Biochemist: The target is a putative alpha/beta hydrolase esterase from Alcanivoracaceae: MPARENAPFHGLLVPGLHGSDPDHWQQRWQSHLPWLHSLTLPDWQSTELAFWLDGLDLAANALSSPFVLIAHGFGCVAAAHWATTRPRRVAGLLLVAPALPETSPRRLPAPLTVPARLVASTSDPWMSLDEARRLARDWGCAFRNGGDLGHINSASGIGEWRQGFDDLRWLLSQRASRGTALTG

The starting binder is a nanobody: QVQLVESGGGSVQAGGSLRLSCAASGQNFSNYSFGWFRQAPGKEREGVAALYVSTGNTYYADSVKGRFTVSLDNAKNTVYLQMNSLKPEDTALYYCAADILPGYGLGLAFLWKYWGQGTQVTVSA

How does it sit?

Structural biologist: Mostly on CDR3, which lies against a target helix around R169 and neighboring residues from H32 to W35. CDR2 meets target A7 and P8. Numbering is sequential along each chain. All structures and outcomes here come from computation rather than measurement.

Biochemist: Binder K113 forms a salt bridge with target D166 and rests against R169. Is predicted binding lower or higher after K113F?

Structural biologist: Much lower. Phenylalanine still meets target R169, but the pose shifts and the salt bridge disappears, which probably explains the loss.

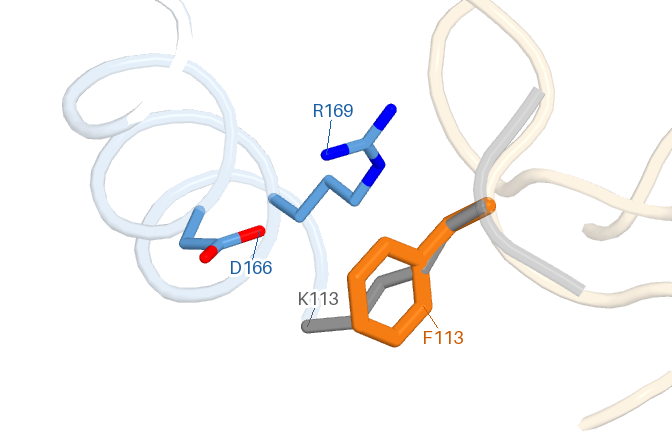
Binder K113F with target D166 and R169, showing the old side chain in gray, the new in orange and target residues in blue. Here and below, any dashes link polar atoms that lie close in one sampled model; the discussion ignores those that don't recur across predictions.

Biochemist: Binder G103 grazes target W35, and binder L108 grazes target H32. Do G103L and L108P together improve predicted binding?

Structural biologist: Yes, and this becomes the current lead. Leucine brushes target L33, proline brushes H32, and the pose shifts, with binder F110 leaving target F165. Both replacements may restrict the loop, but neither can be credited alone.

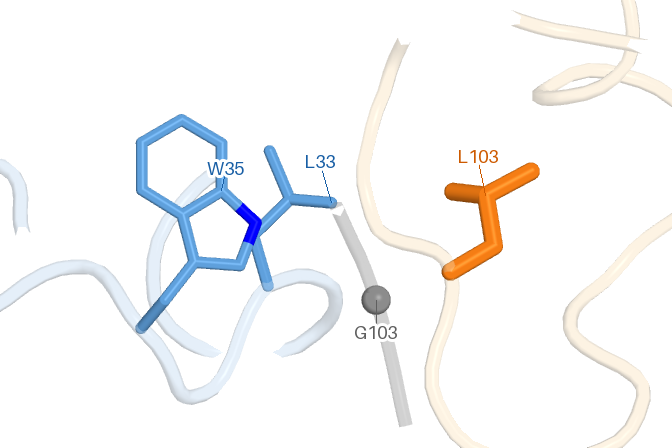
Binder G103L with target L33 and W35.

Biochemist: Binder K113 still meets target D166 and R169. If the current lead carried K113F, would binding get stronger?

Structural biologist: No, it is predicted to weaken. The ring keeps contact with target R169, so the missing charge pair again looks responsible.

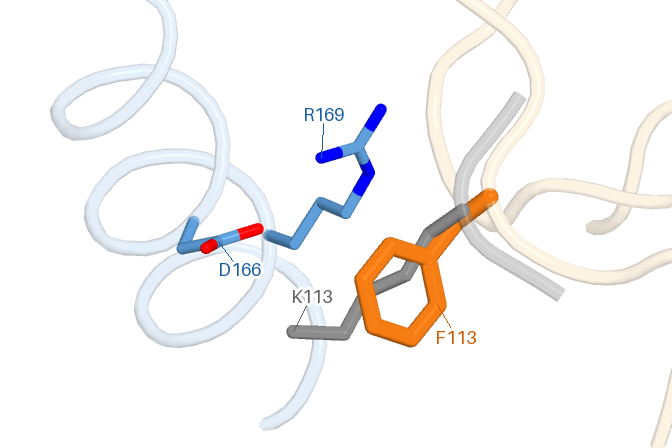
Binder K113F with target D166 and R169.

Biochemist: Binder I100 nestles against target R169, L172 and S173. Could I100L boost binding?

Structural biologist: No, the prediction is reduced binding. Leucine retains only target S173, suggesting that isoleucine's branching fits this helix better.

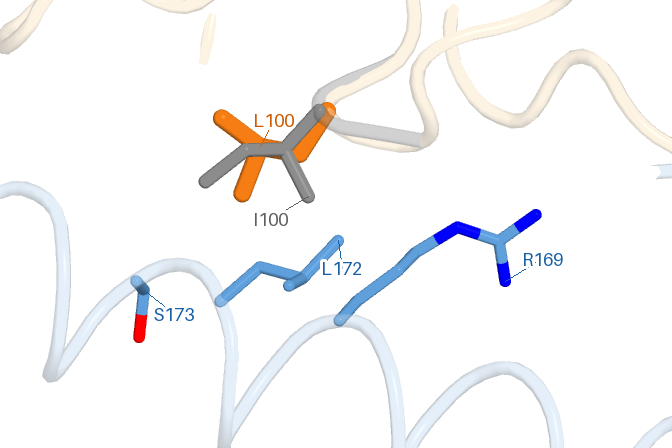
Binder I100L with target R169, L172 and S173.

Biochemist: Binder G105 has no lasting target contact. Describe the change in predicted affinity with G105T.

Structural biologist: It rises, so the replacement is kept. Threonine only skims target P34, but binder P108 settles against target H32, and binder Y104 trades target W35 for P8. The benefit may come through loop shape.

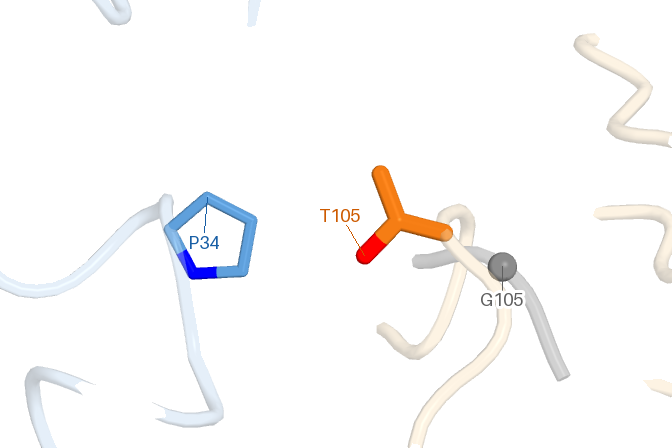
Binder G105T with target P34.

Biochemist: In this lead, binder K113 retains target D166 and R169 as partners. True or false: a K113F variant binds less tightly.

Structural biologist: True, far less tightly in the prediction. The pose shifts, and binder Y52 and Y104 lose target P8. Touching target R169 apparently cannot make up for the broken salt bridge.

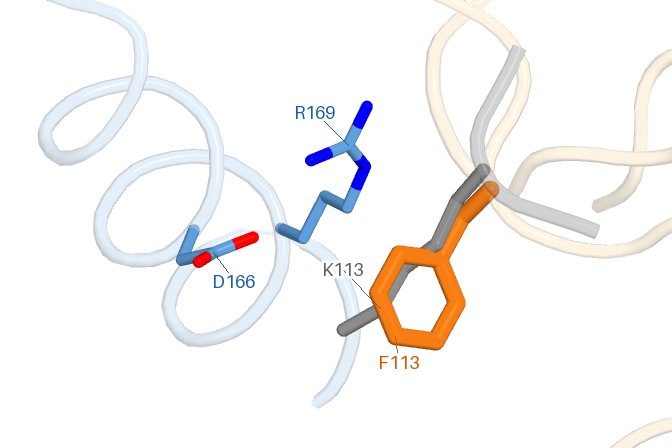
Binder K113F with target D166 and R169.

Biochemist: The next step pairs F34M with I100P. Binder F34, in CDR1, makes no consistent contact, while I100 meets target R169, L172 and S173. Is binding lower or higher?

Structural biologist: Predicted binding is much lower. Methionine makes no consistent contact either, and proline keeps only target R169. Lost packing is a plausible cause, though a change within the nanobody's fold could contribute.

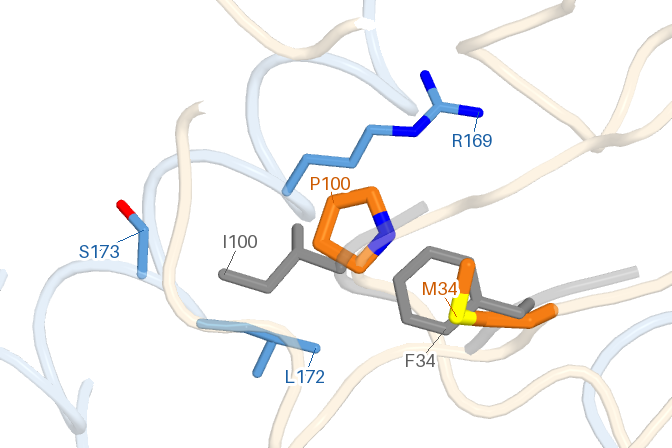
Binder I100P and F34M with target R169, L172 and S173.

Biochemist: Binder P102 sits against target F9 and W35, with a backbone hydrogen bond to W35. Is P102F an improvement?

Structural biologist: No, predicted binding is about the same, so proline stays. Phenylalanine meets target L33 in a shifted pose. Binder L101 takes over the hydrogen bond and binder L103 covers target F9, which may compensate.

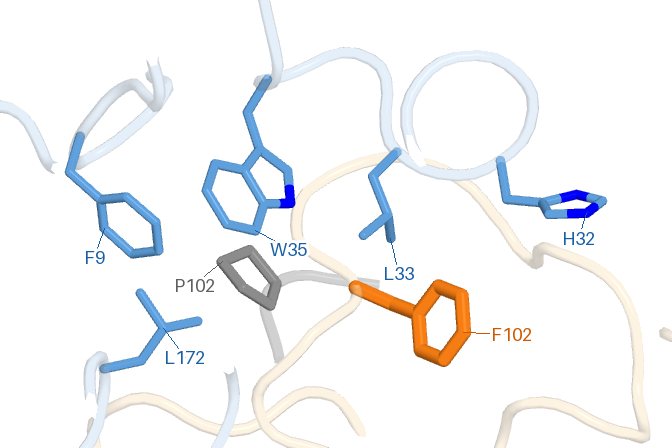
Binder P102F with target F9, H32, L33, W35 and L172.

Biochemist: Binder N57, in CDR2, has no regular partner on the target. Would N57S make binding stronger?

Structural biologist: Yes, it is predicted to, and it joins the current lead. Serine has no regular partner either. Binder N31 gains target R175 and binder Y104 regains target W35, so the effect seems indirect.

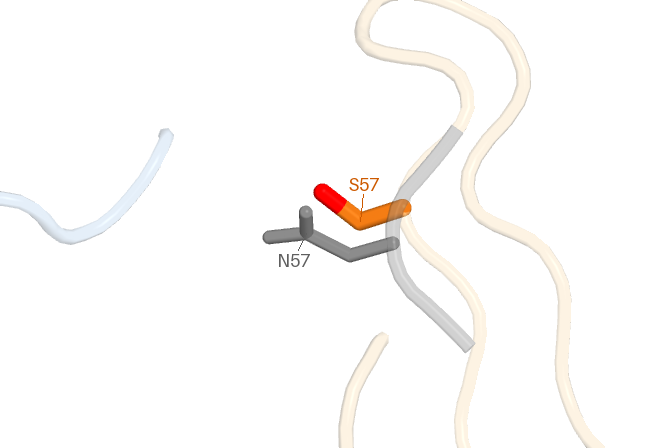
Binder N57S, with no target residue near enough to draw.

Biochemist: Nearby, binder T55 now leans on target P8. Could T55I boost binding?

Structural biologist: No, it is expected to reduce binding. Isoleucine also leans on target P8, and the contacts don't explain the drop.

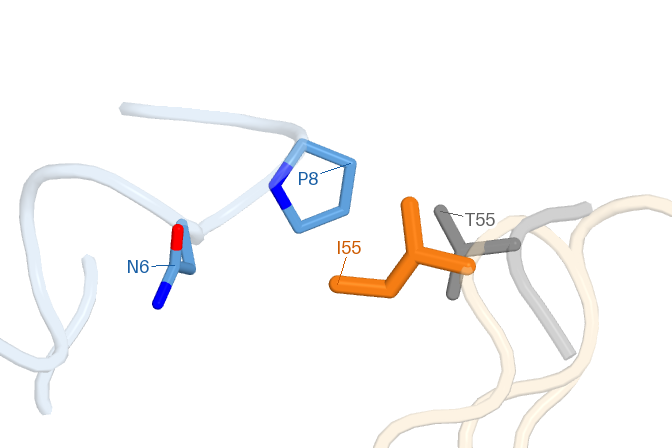
Binder T55I with target N6 and P8.

Biochemist: In CDR3, binder D99 lies against target R169 and forms a salt bridge with it. How does predicted affinity change with D99Q?

Structural biologist: It falls sharply. Glutamine holds no stable target contact, and binder N31 loses target R175. The negative charge is probably what secures this position to the arginine.

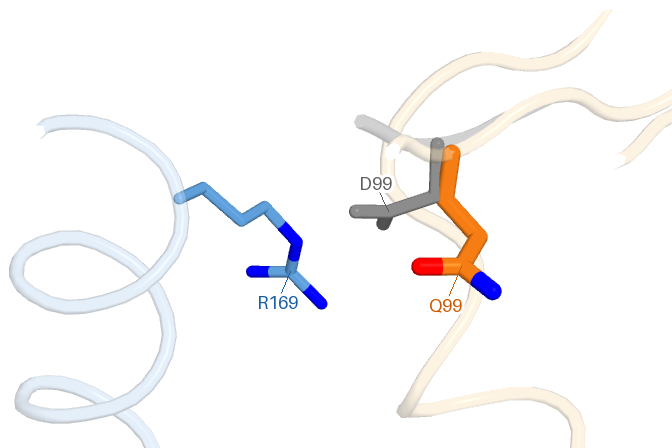
Binder D99Q with target R169.

Biochemist: Binder L101 touches target L168 and R169, and binder F110 touches target H32, E160 and R162. True or false: L101Y with F110W binds less tightly than the current lead.

Structural biologist: True, by a wide predicted margin. Yet tyrosine adds target L33, W35, F165 and L172, plus a hydrogen bond to R169, and tryptophan adds F165. The bulk may crowd the interface, where binder K113 now sits close to the like charge of target R169.

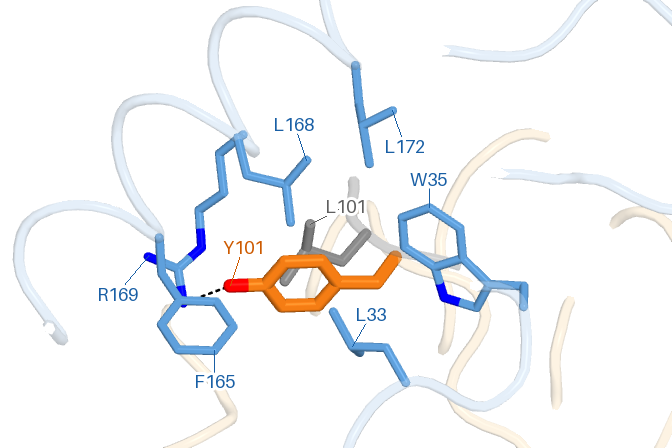
Binder L101Y with target L33, W35, F165, L168, R169 and L172.

Biochemist: Does F110W alone improve on the phenylalanine against target H32, E160 and R162?

Structural biologist: No, modelled binding stays roughly level, and it isn't kept. Tryptophan preserves those contacts and adds target F165, so this site seems to have room. That implicates L101Y in the previous step, alone or in combination.

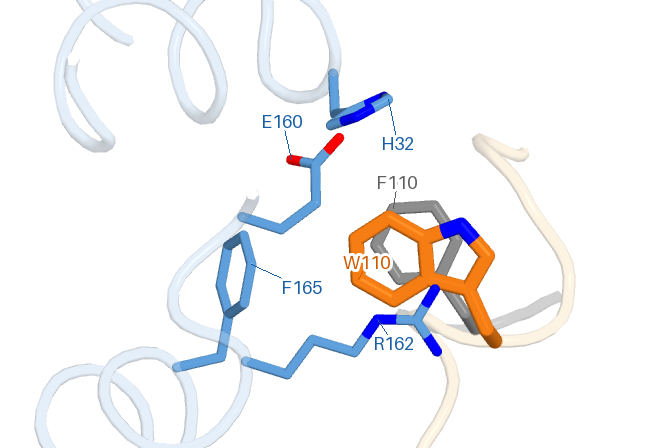
Binder F110W with target H32, E160, R162 and F165.

Biochemist: If the binder carried F110L at that same patch, would binding get stronger?

Structural biologist: No, predicted binding weakens. Leucine makes a backbone hydrogen bond to target R162 but loses the ring's packing, and binder I100 loses target L172. A broad aromatic face seems to suit this patch.

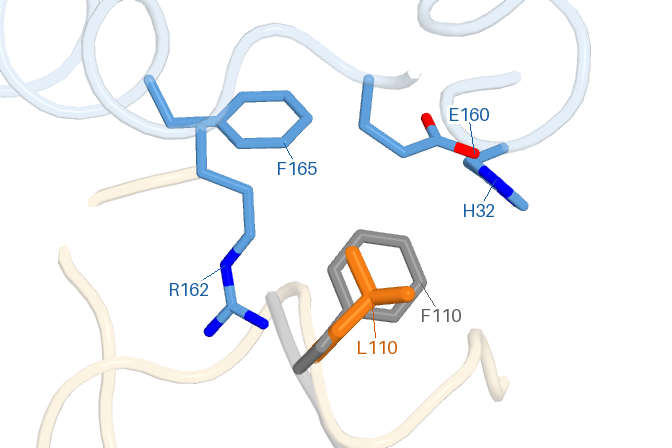
Binder F110L with target H32, E160, R162 and F165.

Biochemist: Binder Y104 rests on target P8 and W35. Could Y104K boost binding?

Structural biologist: No, computed binding drops. Lysine gives up both contacts and approaches positively charged target R4, while the pose shifts and neighboring contacts rearrange. Lost packing and repulsion probably both contribute.

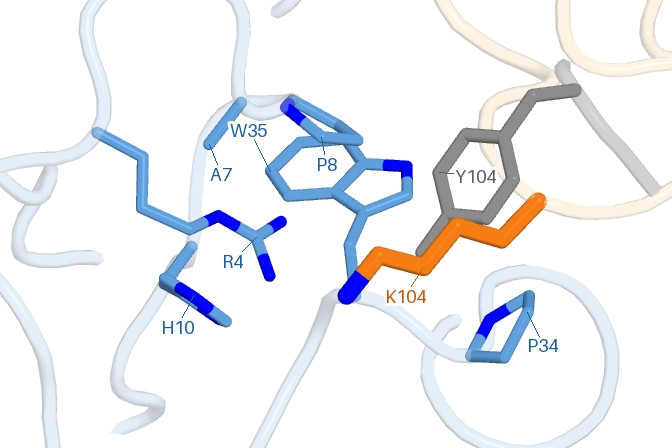
Binder Y104K with target residues including R4, P8 and W35.

Biochemist: Binder Y52, in CDR2, touches target P8, while binder Y104 spans target P8 and W35. What happens to predicted affinity with Y52R and Y104Q?

Structural biologist: It falls steeply. Arginine finds no lasting partner, glutamine only brushes target W35, and binder T55 also loses target P8. Aromatic rings likely suit this proline and tryptophan surface, though the two replacements' effects can't be separated.

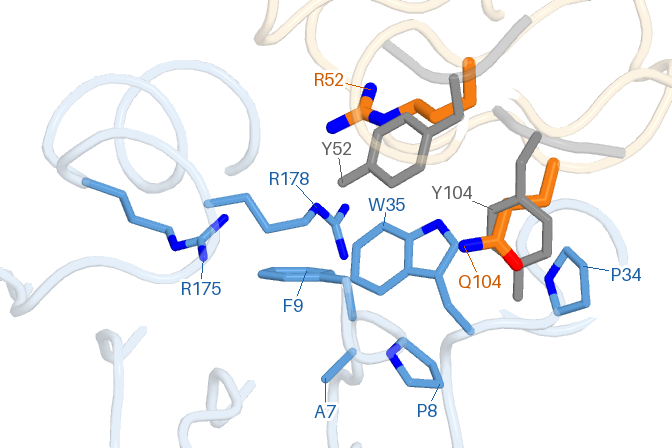
Binder Y104Q and Y52R with target residues including P8 and W35.

Biochemist: Binder K113 pairs with target D166 alongside R169. True or false: K113E binds less tightly than the current lead.

Structural biologist: True, the predicted loss is large. Glutamate forms a salt bridge with target R169 but sits near negatively charged D166, and binder F110 loses target H32. Together with K113F, this suggests that the position needs a positive partner for target D166.

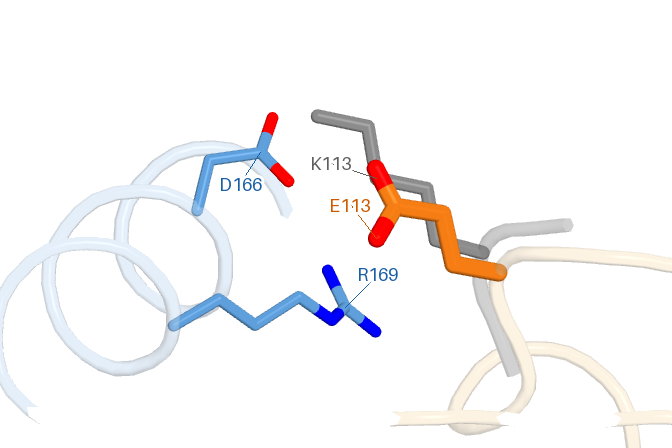
Binder K113E with target D166 and R169.

Biochemist: Which design comes out best overall?

Structural biologist: The one carrying N57S, G103L, G105T and L108P. It has a confidently modelled interface and is predicted to bind far better than the start: QVQLVESGGGSVQAGGSLRLSCAASGQNFSNYSFGWFRQAPGKEREGVAALYVSTGSTYYADSVKGRFTVSLDNAKNTVYLQMNSLKPEDTALYYCAADILPLYTLGPAFLWKYWGQGTQVTVSA

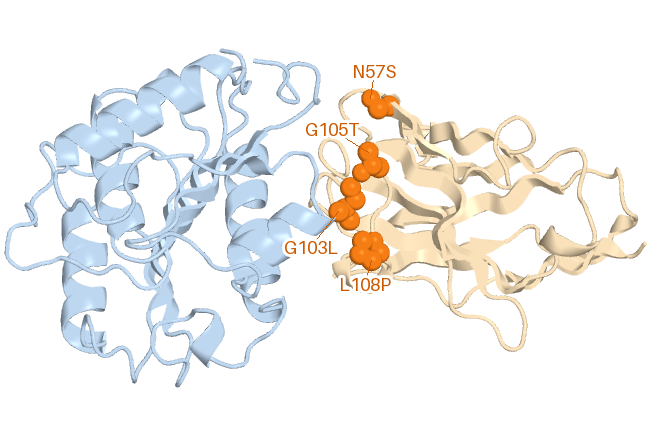
The final complex, with the target in pale blue, the binder in pale orange and side chains that differ from the start as orange spheres.

Biochemist: What does this target want from a binder?

Structural biologist: The predictions favor complementary charges along its helix: binder D99 against target R169, and binder K113 against target D166. Beside them, they favor aliphatic packing from binder I100 and L101, and an aromatic ring at binder 110 against target H32, E160 and R162. Binder Y52 and Y104 supply rings around target P8. Binder L111 adds packing and a backbone hydrogen bond to target R169, though no replacement tests it, while the contacts of binder P102 can apparently pass to its neighbors.

The predicted gains come from positions with little direct contact, perhaps by shaping the loops. The predictions argue against removing either charge, reversing the one at binder 113, reshaping I100, putting isoleucine at 55, giving up the interface's aromatic rings and, probably, enlarging L101. Extra contacts alone do not ensure better predicted binding.